# Side-chain changes in a minibinder against pyruvate ferredoxin/flavodoxin oxidoreductase

Target sequence: MYHDLIISGSGGQGALFAGQLLAYAAMDAGLQVTWMPSYGPEMRGGTAHCTVIVSDTPIGAPLVRNPQTVIALNRPSLDKYEPLVATGGLLIYNSSLAGREPTRPDIVIVGVPGSDLAREIGDERVLNMVMLGVFLRLKPFLPLEAVCQALERHLGKRQRTLLTLNHAALRRGFNRPAVPVPL

Starting binder sequence: DYEIYFFMKLGSEPEEFEFDGKKYSVSVEDDDGELEVIVKDEDGNEVDPPAKVVEADDDDNVVPHVKMEDN

The target was pyruvate ferredoxin/flavodoxin oxidoreductase from Chloroflexota, possibly a single domain of it, and the binder had 71 residues. All structures and binding effects described here were inferred by computation, and none was measured.

The site centred on a target strand running from Gln32 to Ser38. It was flanked by a helix bearing Ala23, Tyr24, Met27 and Asp28, and by a loop from Pro58 to Leu63. The binder's first strand lay along the target strand, its second reached the loop, and its sixth met the helix. Each candidate was compared with the parent, the best design up to that point.

## Glu18→Lys and Phe19→His

The predicted grip of this variant on the target loosened. In the binder's second strand, Glu18 had rested against target Gly60, whereas lysine only grazed Gly60 and Pro62. Position 19 made no lasting contact as either residue. A poorer fit to the loop may have been responsible, but the two changes were not separated, and neither was kept.

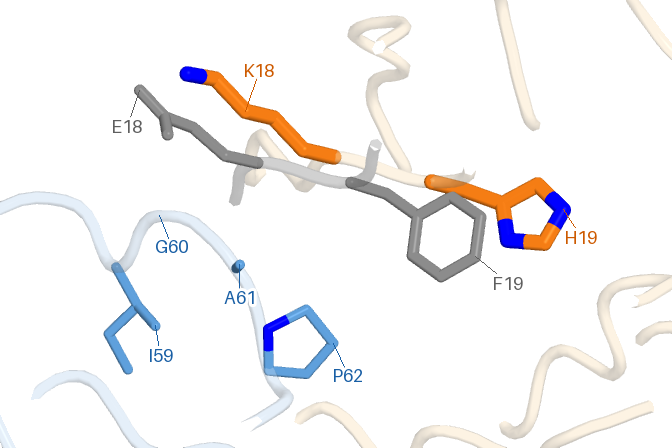
Glu18→Lys and Phe19→His, with old side chains in gray, new ones in orange, and target Ile59, Gly60, Ala61 and Pro62 in blue. Only one of the repeated predictions is pictured each time, with dashes for its possible hydrogen bonds; the description keeps to bonds found in a majority of the models.

## Tyr5→Ile and Asn61→Tyr

This pair was flagged as probably binding far more loosely than the parent, and was discarded. Tyr5, in the binder's first strand, had shared a backbone hydrogen bond with target Trp35 and lain against Trp35 and Pro37. Asn61, in the sixth strand, had touched target Met27. The candidate could not be placed reliably on the target, so its contacts were unknown.

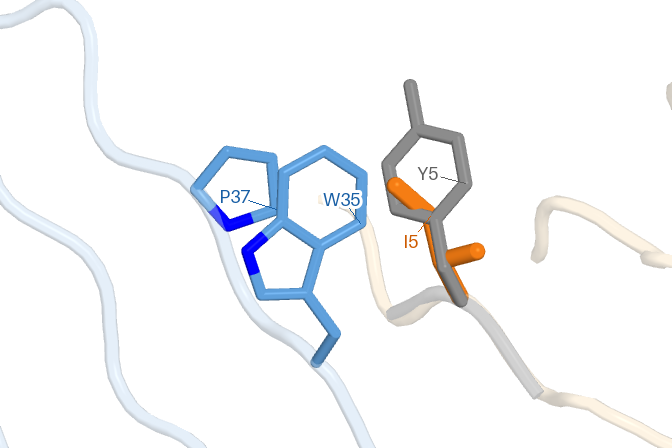
Tyr5→Ile with target Trp35 and Pro37.

## Tyr5→Thr

When Tyr5→Thr was applied alone, binding was expected to weaken, and the parent stood. Again no dependable pose emerged. Threonine has the same backbone groups for bonding to target Trp35, so the likelier loss was the broad aromatic surface that tyrosine offered to Trp35 and Pro37.

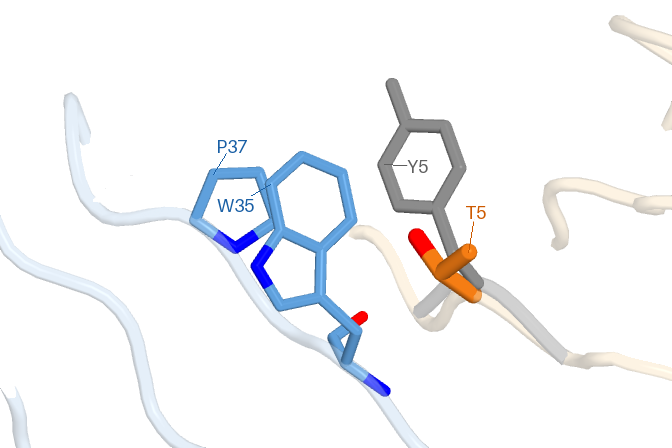
Tyr5→Thr, laid onto the parent's pose, with target Trp35 and Pro37.

## Val63→Ile

Engineered into the parent, Val63→Ile left predicted binding about the same. Both side chains met target Tyr24 from the sixth strand, and the extra carbon apparently added little. A backbone hydrogen bond also appeared between binder Glu16 and target Ile59, without evident benefit. Valine was retained.

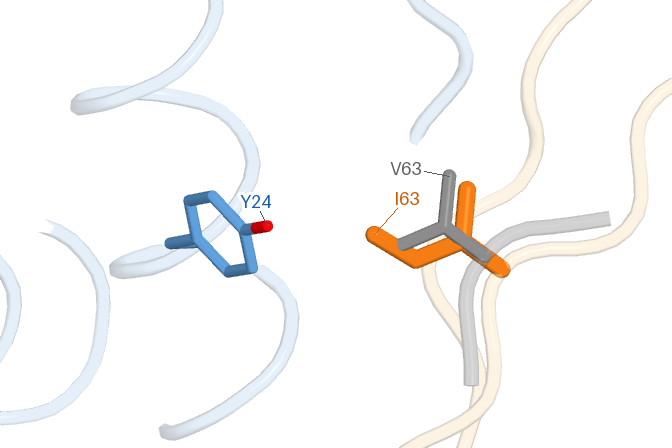
Val63→Ile with target Tyr24.

## Asn61→Lys

The modelled grip of the Asn61→Lys variant slackened, and the change was dropped. Lysine kept the contact with target Met27 and formed a salt bridge with Asp28, but it also brought a positive charge close to target Arg153. That repulsion may have outweighed the new ion pair.

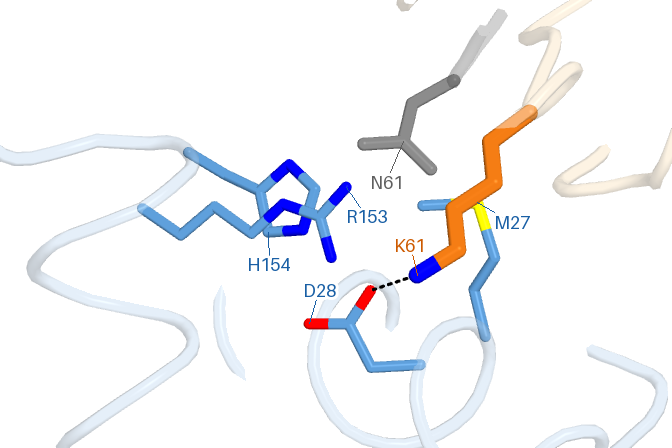
Asn61→Lys with target Met27, Asp28, Arg153 and His154.

## Phe19→Trp

Phe19→Trp was flagged as probably binding far more tightly than the parent. Phenylalanine at this second-strand position had made no stable contact, while tryptophan reached target Pro62. Aromatic faces pair well with proline rings, and the larger indole plausibly spanned a gap that neither phenylalanine nor histidine could. This candidate became the parent.

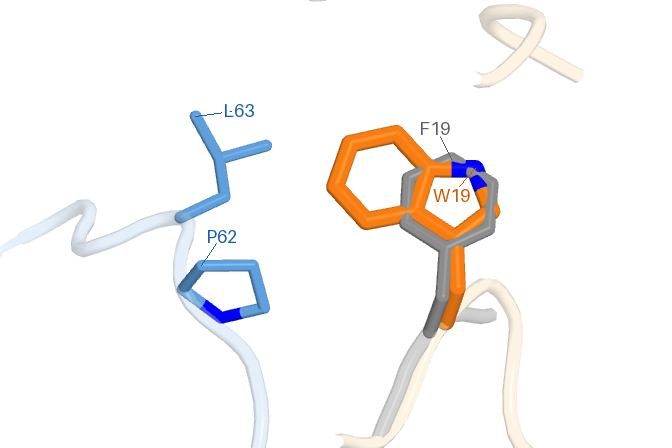
Phe19→Trp with target Pro62 and Leu63.

## Phe6→Val

With Phe6→Val applied, binding was expected to weaken greatly. Valine still touched target Thr34 from the first strand, but the binder shifted. Binder Tyr2, Ile4 and Glu15 lost their respective contacts with target Leu63, Pro62 and Gln32. In exchange, binder Phe7 and Glu15 hydrogen-bonded to the target backbone at Val33 and Ile59, and Glu16 met target Gly60. The ring at position 6 may therefore have helped to seat the whole strand, and it was retained.

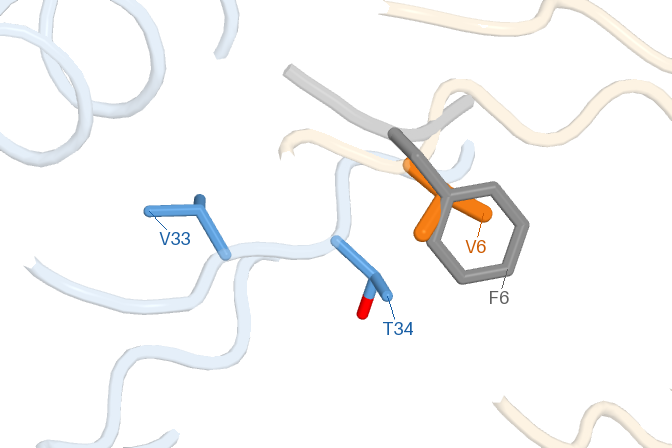
Phe6→Val with target Val33 and Thr34.

## Glu16→Asp

Introduced into the parent, Glu16→Asp loosened predicted binding and was not kept. This second-strand glutamate had only brushed target Gln32, Pro58 and Ile59, and the shorter aspartate brushed just the last two. Such marginal contacts did not clearly explain the result.

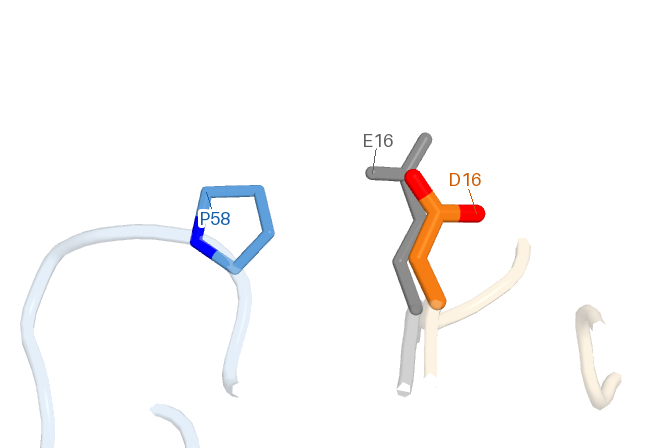
Glu16→Asp with target Pro58.

## Tyr5→Phe and Phe6→Leu

The computed grip of this variant loosened sharply, and the parent stood. The original residues had covered target Thr34, Trp35 and Pro37, but no trustworthy pose was found for their replacements. Although both changes looked conservative, they removed a hydroxyl at position 5 and an aromatic ring at position 6, and either loss could have mattered.

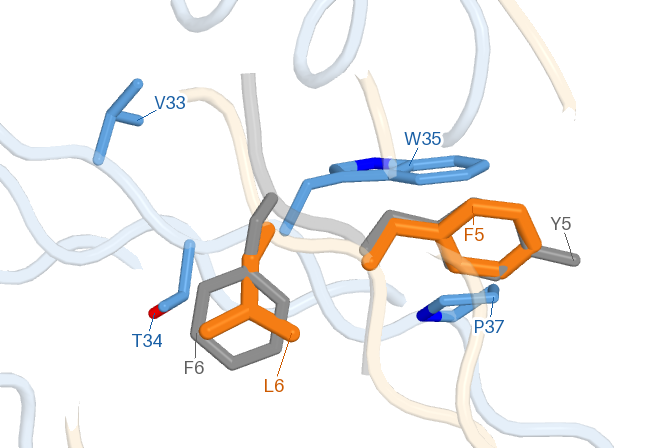
Tyr5→Phe and Phe6→Leu with target Val33, Thr34, Trp35 and Pro37.

## Ile4→Phe and Phe6→Gln

These changes were predicted to give much looser binding than the parent, and were discarded. In the first strand, Ile4 had fitted against target Thr34 and Pro62, with Phe6 also against Thr34. The candidate's placement was too uncertain to interpret. Crowding at position 4 and loss of nonpolar surface at position 6 were both possible causes.

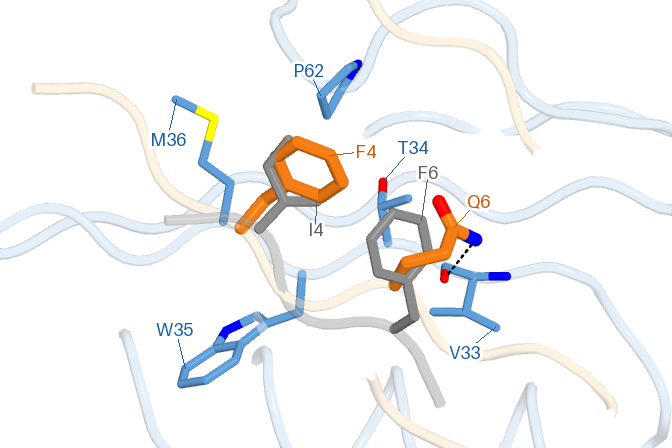
Ile4→Phe and Phe6→Gln with target Val33, Thr34, Trp35, Met36 and Pro62.

## Tyr2→Arg and Glu15→Arg

When both arginines were introduced, binding was expected to strengthen. In the first strand, Arg2 kept tyrosine's contact with target Met36 but not that with Leu63. In the second, Arg15 lay against target Gln32 as glutamate had, and Trp19 gained a contact with target Met36. Arginine's long aliphatic stem can pack while its charge stays solvated, which may have suited these positions. Neither change could be credited alone, and both were carried forward.

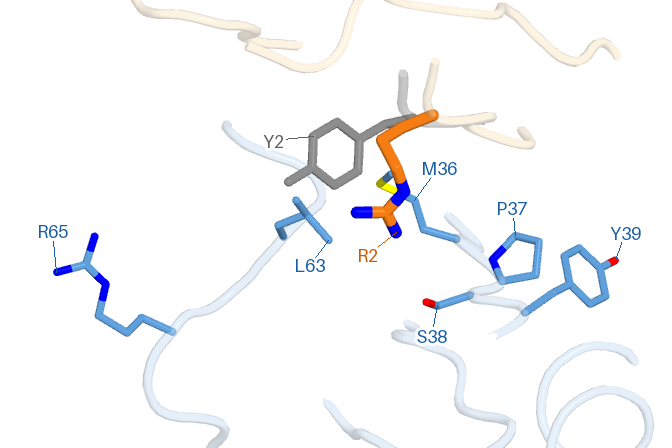
Tyr2→Arg with target Met36, Pro37, Ser38, Tyr39, Leu63 and Arg65.

## Arg15→Gln and Trp19→Phe

Built into the parent, this pair greatly loosened modelled binding and was rejected. Gln15 stayed against target Gln32 and added a hydrogen bond to the Val33 backbone. Phe19, however, lost all the contacts that tryptophan had by then made with target Met36, Pro62 and Leu63. Given the earlier effect of Phe19→Trp alone, this reversal was probably the main cause.

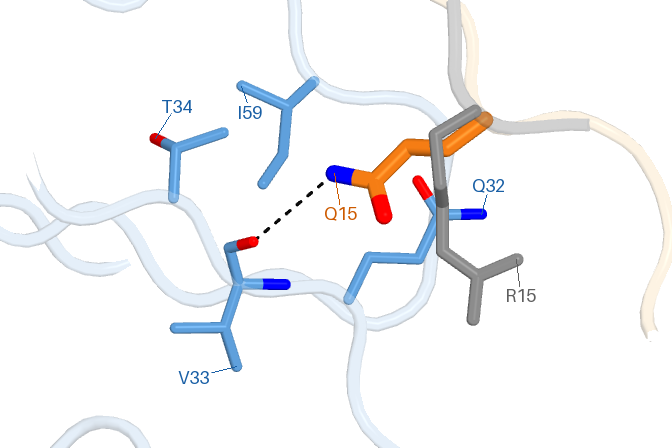
Arg15→Gln with target Gln32, Val33, Thr34 and Ile59.

## Tyr5→Phe and Phe7→Val

The predicted grip of this variant became far looser, and neither change was kept. Binder Phe7 had nestled between the target's helix and strand, touching Ala23, Tyr24, Met27, Val33 and Trp35. Valine seemed too small to fill that space. However, no reliable pose was obtained, and Tyr5→Phe, beside target Trp35 and Pro37, may also have contributed.

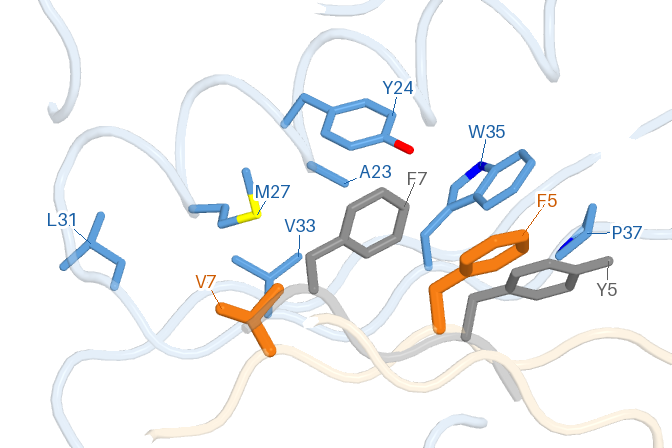
Phe7→Val and Tyr5→Phe with target Ala23, Tyr24, Met27, Val33, Trp35 and Pro37.

## Asp31→Lys and Asn61→Thr

This candidate was flagged as probably binding more tightly than the parent, and replaced it. Binder position 31, in the third strand, had no persistent target contact before or after. Thr61 touched target Met27 as asparagine had, and its methyl group may have suited that nonpolar neighbour. Binder Asp59 also came near the like charge of target Asp28. The contacts did not establish which change helped.

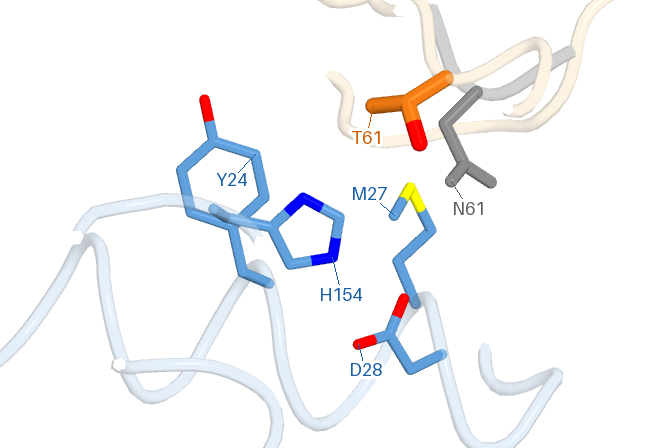
Asn61→Thr with target Tyr24, Met27, Asp28 and His154.

## Leu10→Glu

When Leu10→Glu was applied, binding was expected to weaken, so leucine stayed. Neither residue at this binder loop position engaged the target steadily. Elsewhere, binder Lys9 gained a salt bridge with target Asp28, while Glu16 lost its contact with target Pro58. The effect appeared indirect, and its cause was unclear.

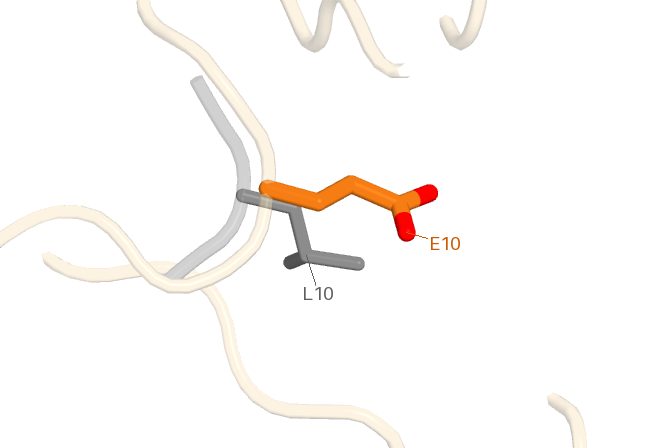
Leu10→Glu, with no target residue near enough to be drawn.

## Asp60→Gly and His65→Arg

Engineered into the parent, these changes tightened predicted binding, and both were carried forward. Neither sixth-strand position held a target contact before or after, so the contacts offered no explanation. Reduced negative charge on a very acidic binder was one possibility, and altered backbone freedom was another.

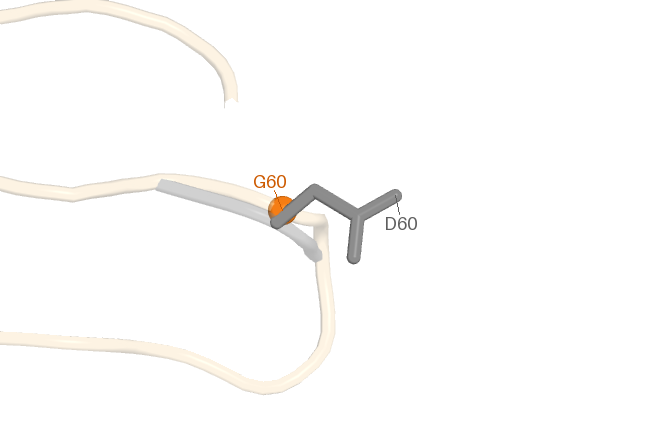
Asp60→Gly, with no target residue near enough to be drawn.

## Arg2→Thr and Glu55→Phe

The modelled grip of this variant loosened, and the parent stood. Thr2 still touched target Met36 but lacked the hydrogen bond that Arg2 made to the Pro37 backbone in this parent. Binder Trp19 also lost its contact with Met36. In the fifth strand, Phe55 settled against target Tyr24, which glutamate had only skimmed, but this apparently did not compensate.

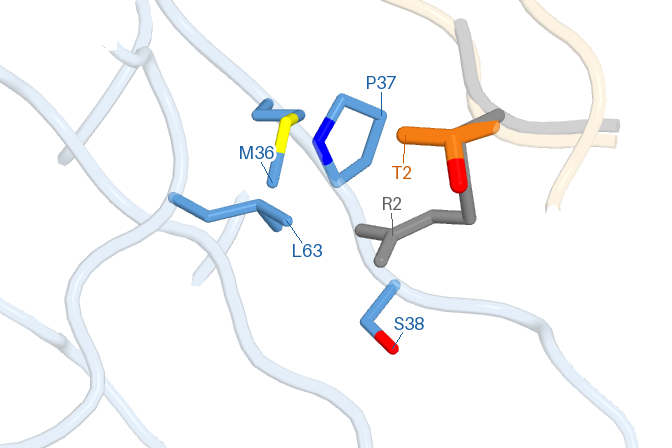
Arg2→Thr with target Met36, Pro37, Ser38 and Leu63.

## The final design

Best binder sequence: DREIYFFMKLGSEPREFEWDGKKYSVSVEDKDGELEVIVKDEDGNEVDPPAKVVEADDDGTVVPRVKMEDN

This design carried Tyr2→Arg, Glu15→Arg, Phe19→Trp, Asp31→Lys, Asp60→Gly, Asn61→Thr and His65→Arg. It was predicted to bind far more tightly than the starting design, and its interface was modelled with confidence.

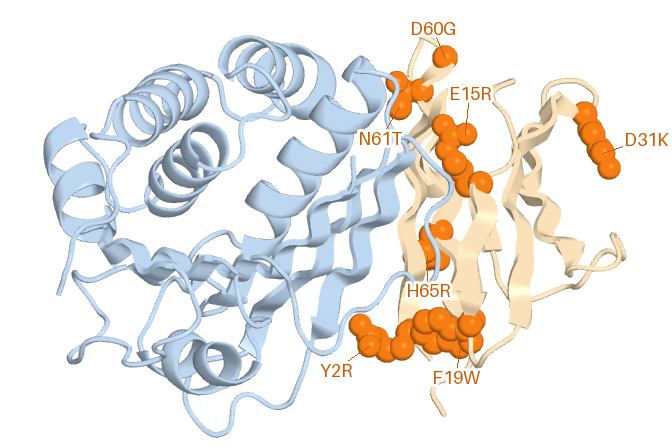
The final complex, with the target in pale blue, the binder in pale orange, and side chains that differ from the start as orange spheres.

## What the predictions favored

The predictions favored a binder strand paired with the target backbone at Trp35 and carrying Ile4, Tyr5, Phe6 and Phe7. These largely nonpolar side chains covered the target strand, with Phe7 also reaching the helix. Every candidate that altered this stretch fared worse, although only Tyr5 and Phe6 were changed singly. The clearest gain came from tryptophan at position 19, whose large ring lay against target Met36, Pro62 and Leu63.

Around this core, the predictions favored arginine at positions 2 and 15, against target Met36 and Gln32, and a small neutral threonine at 61, against Met27, though each arrived with a second change. Binder Glu16 and Glu18 met the target loop at Pro58 and Gly60, and Asp57 hydrogen-bonded to target His154.

The changes to avoid were smaller side chains at positions 5, 6, 16 and 19, glutamate at 10, and lysine at 61, near target Arg153. Several favored candidates made the binder less acidic, but so did some disfavored ones, and a new salt bridge or hydrogen bond did not by itself ensure tighter predicted binding.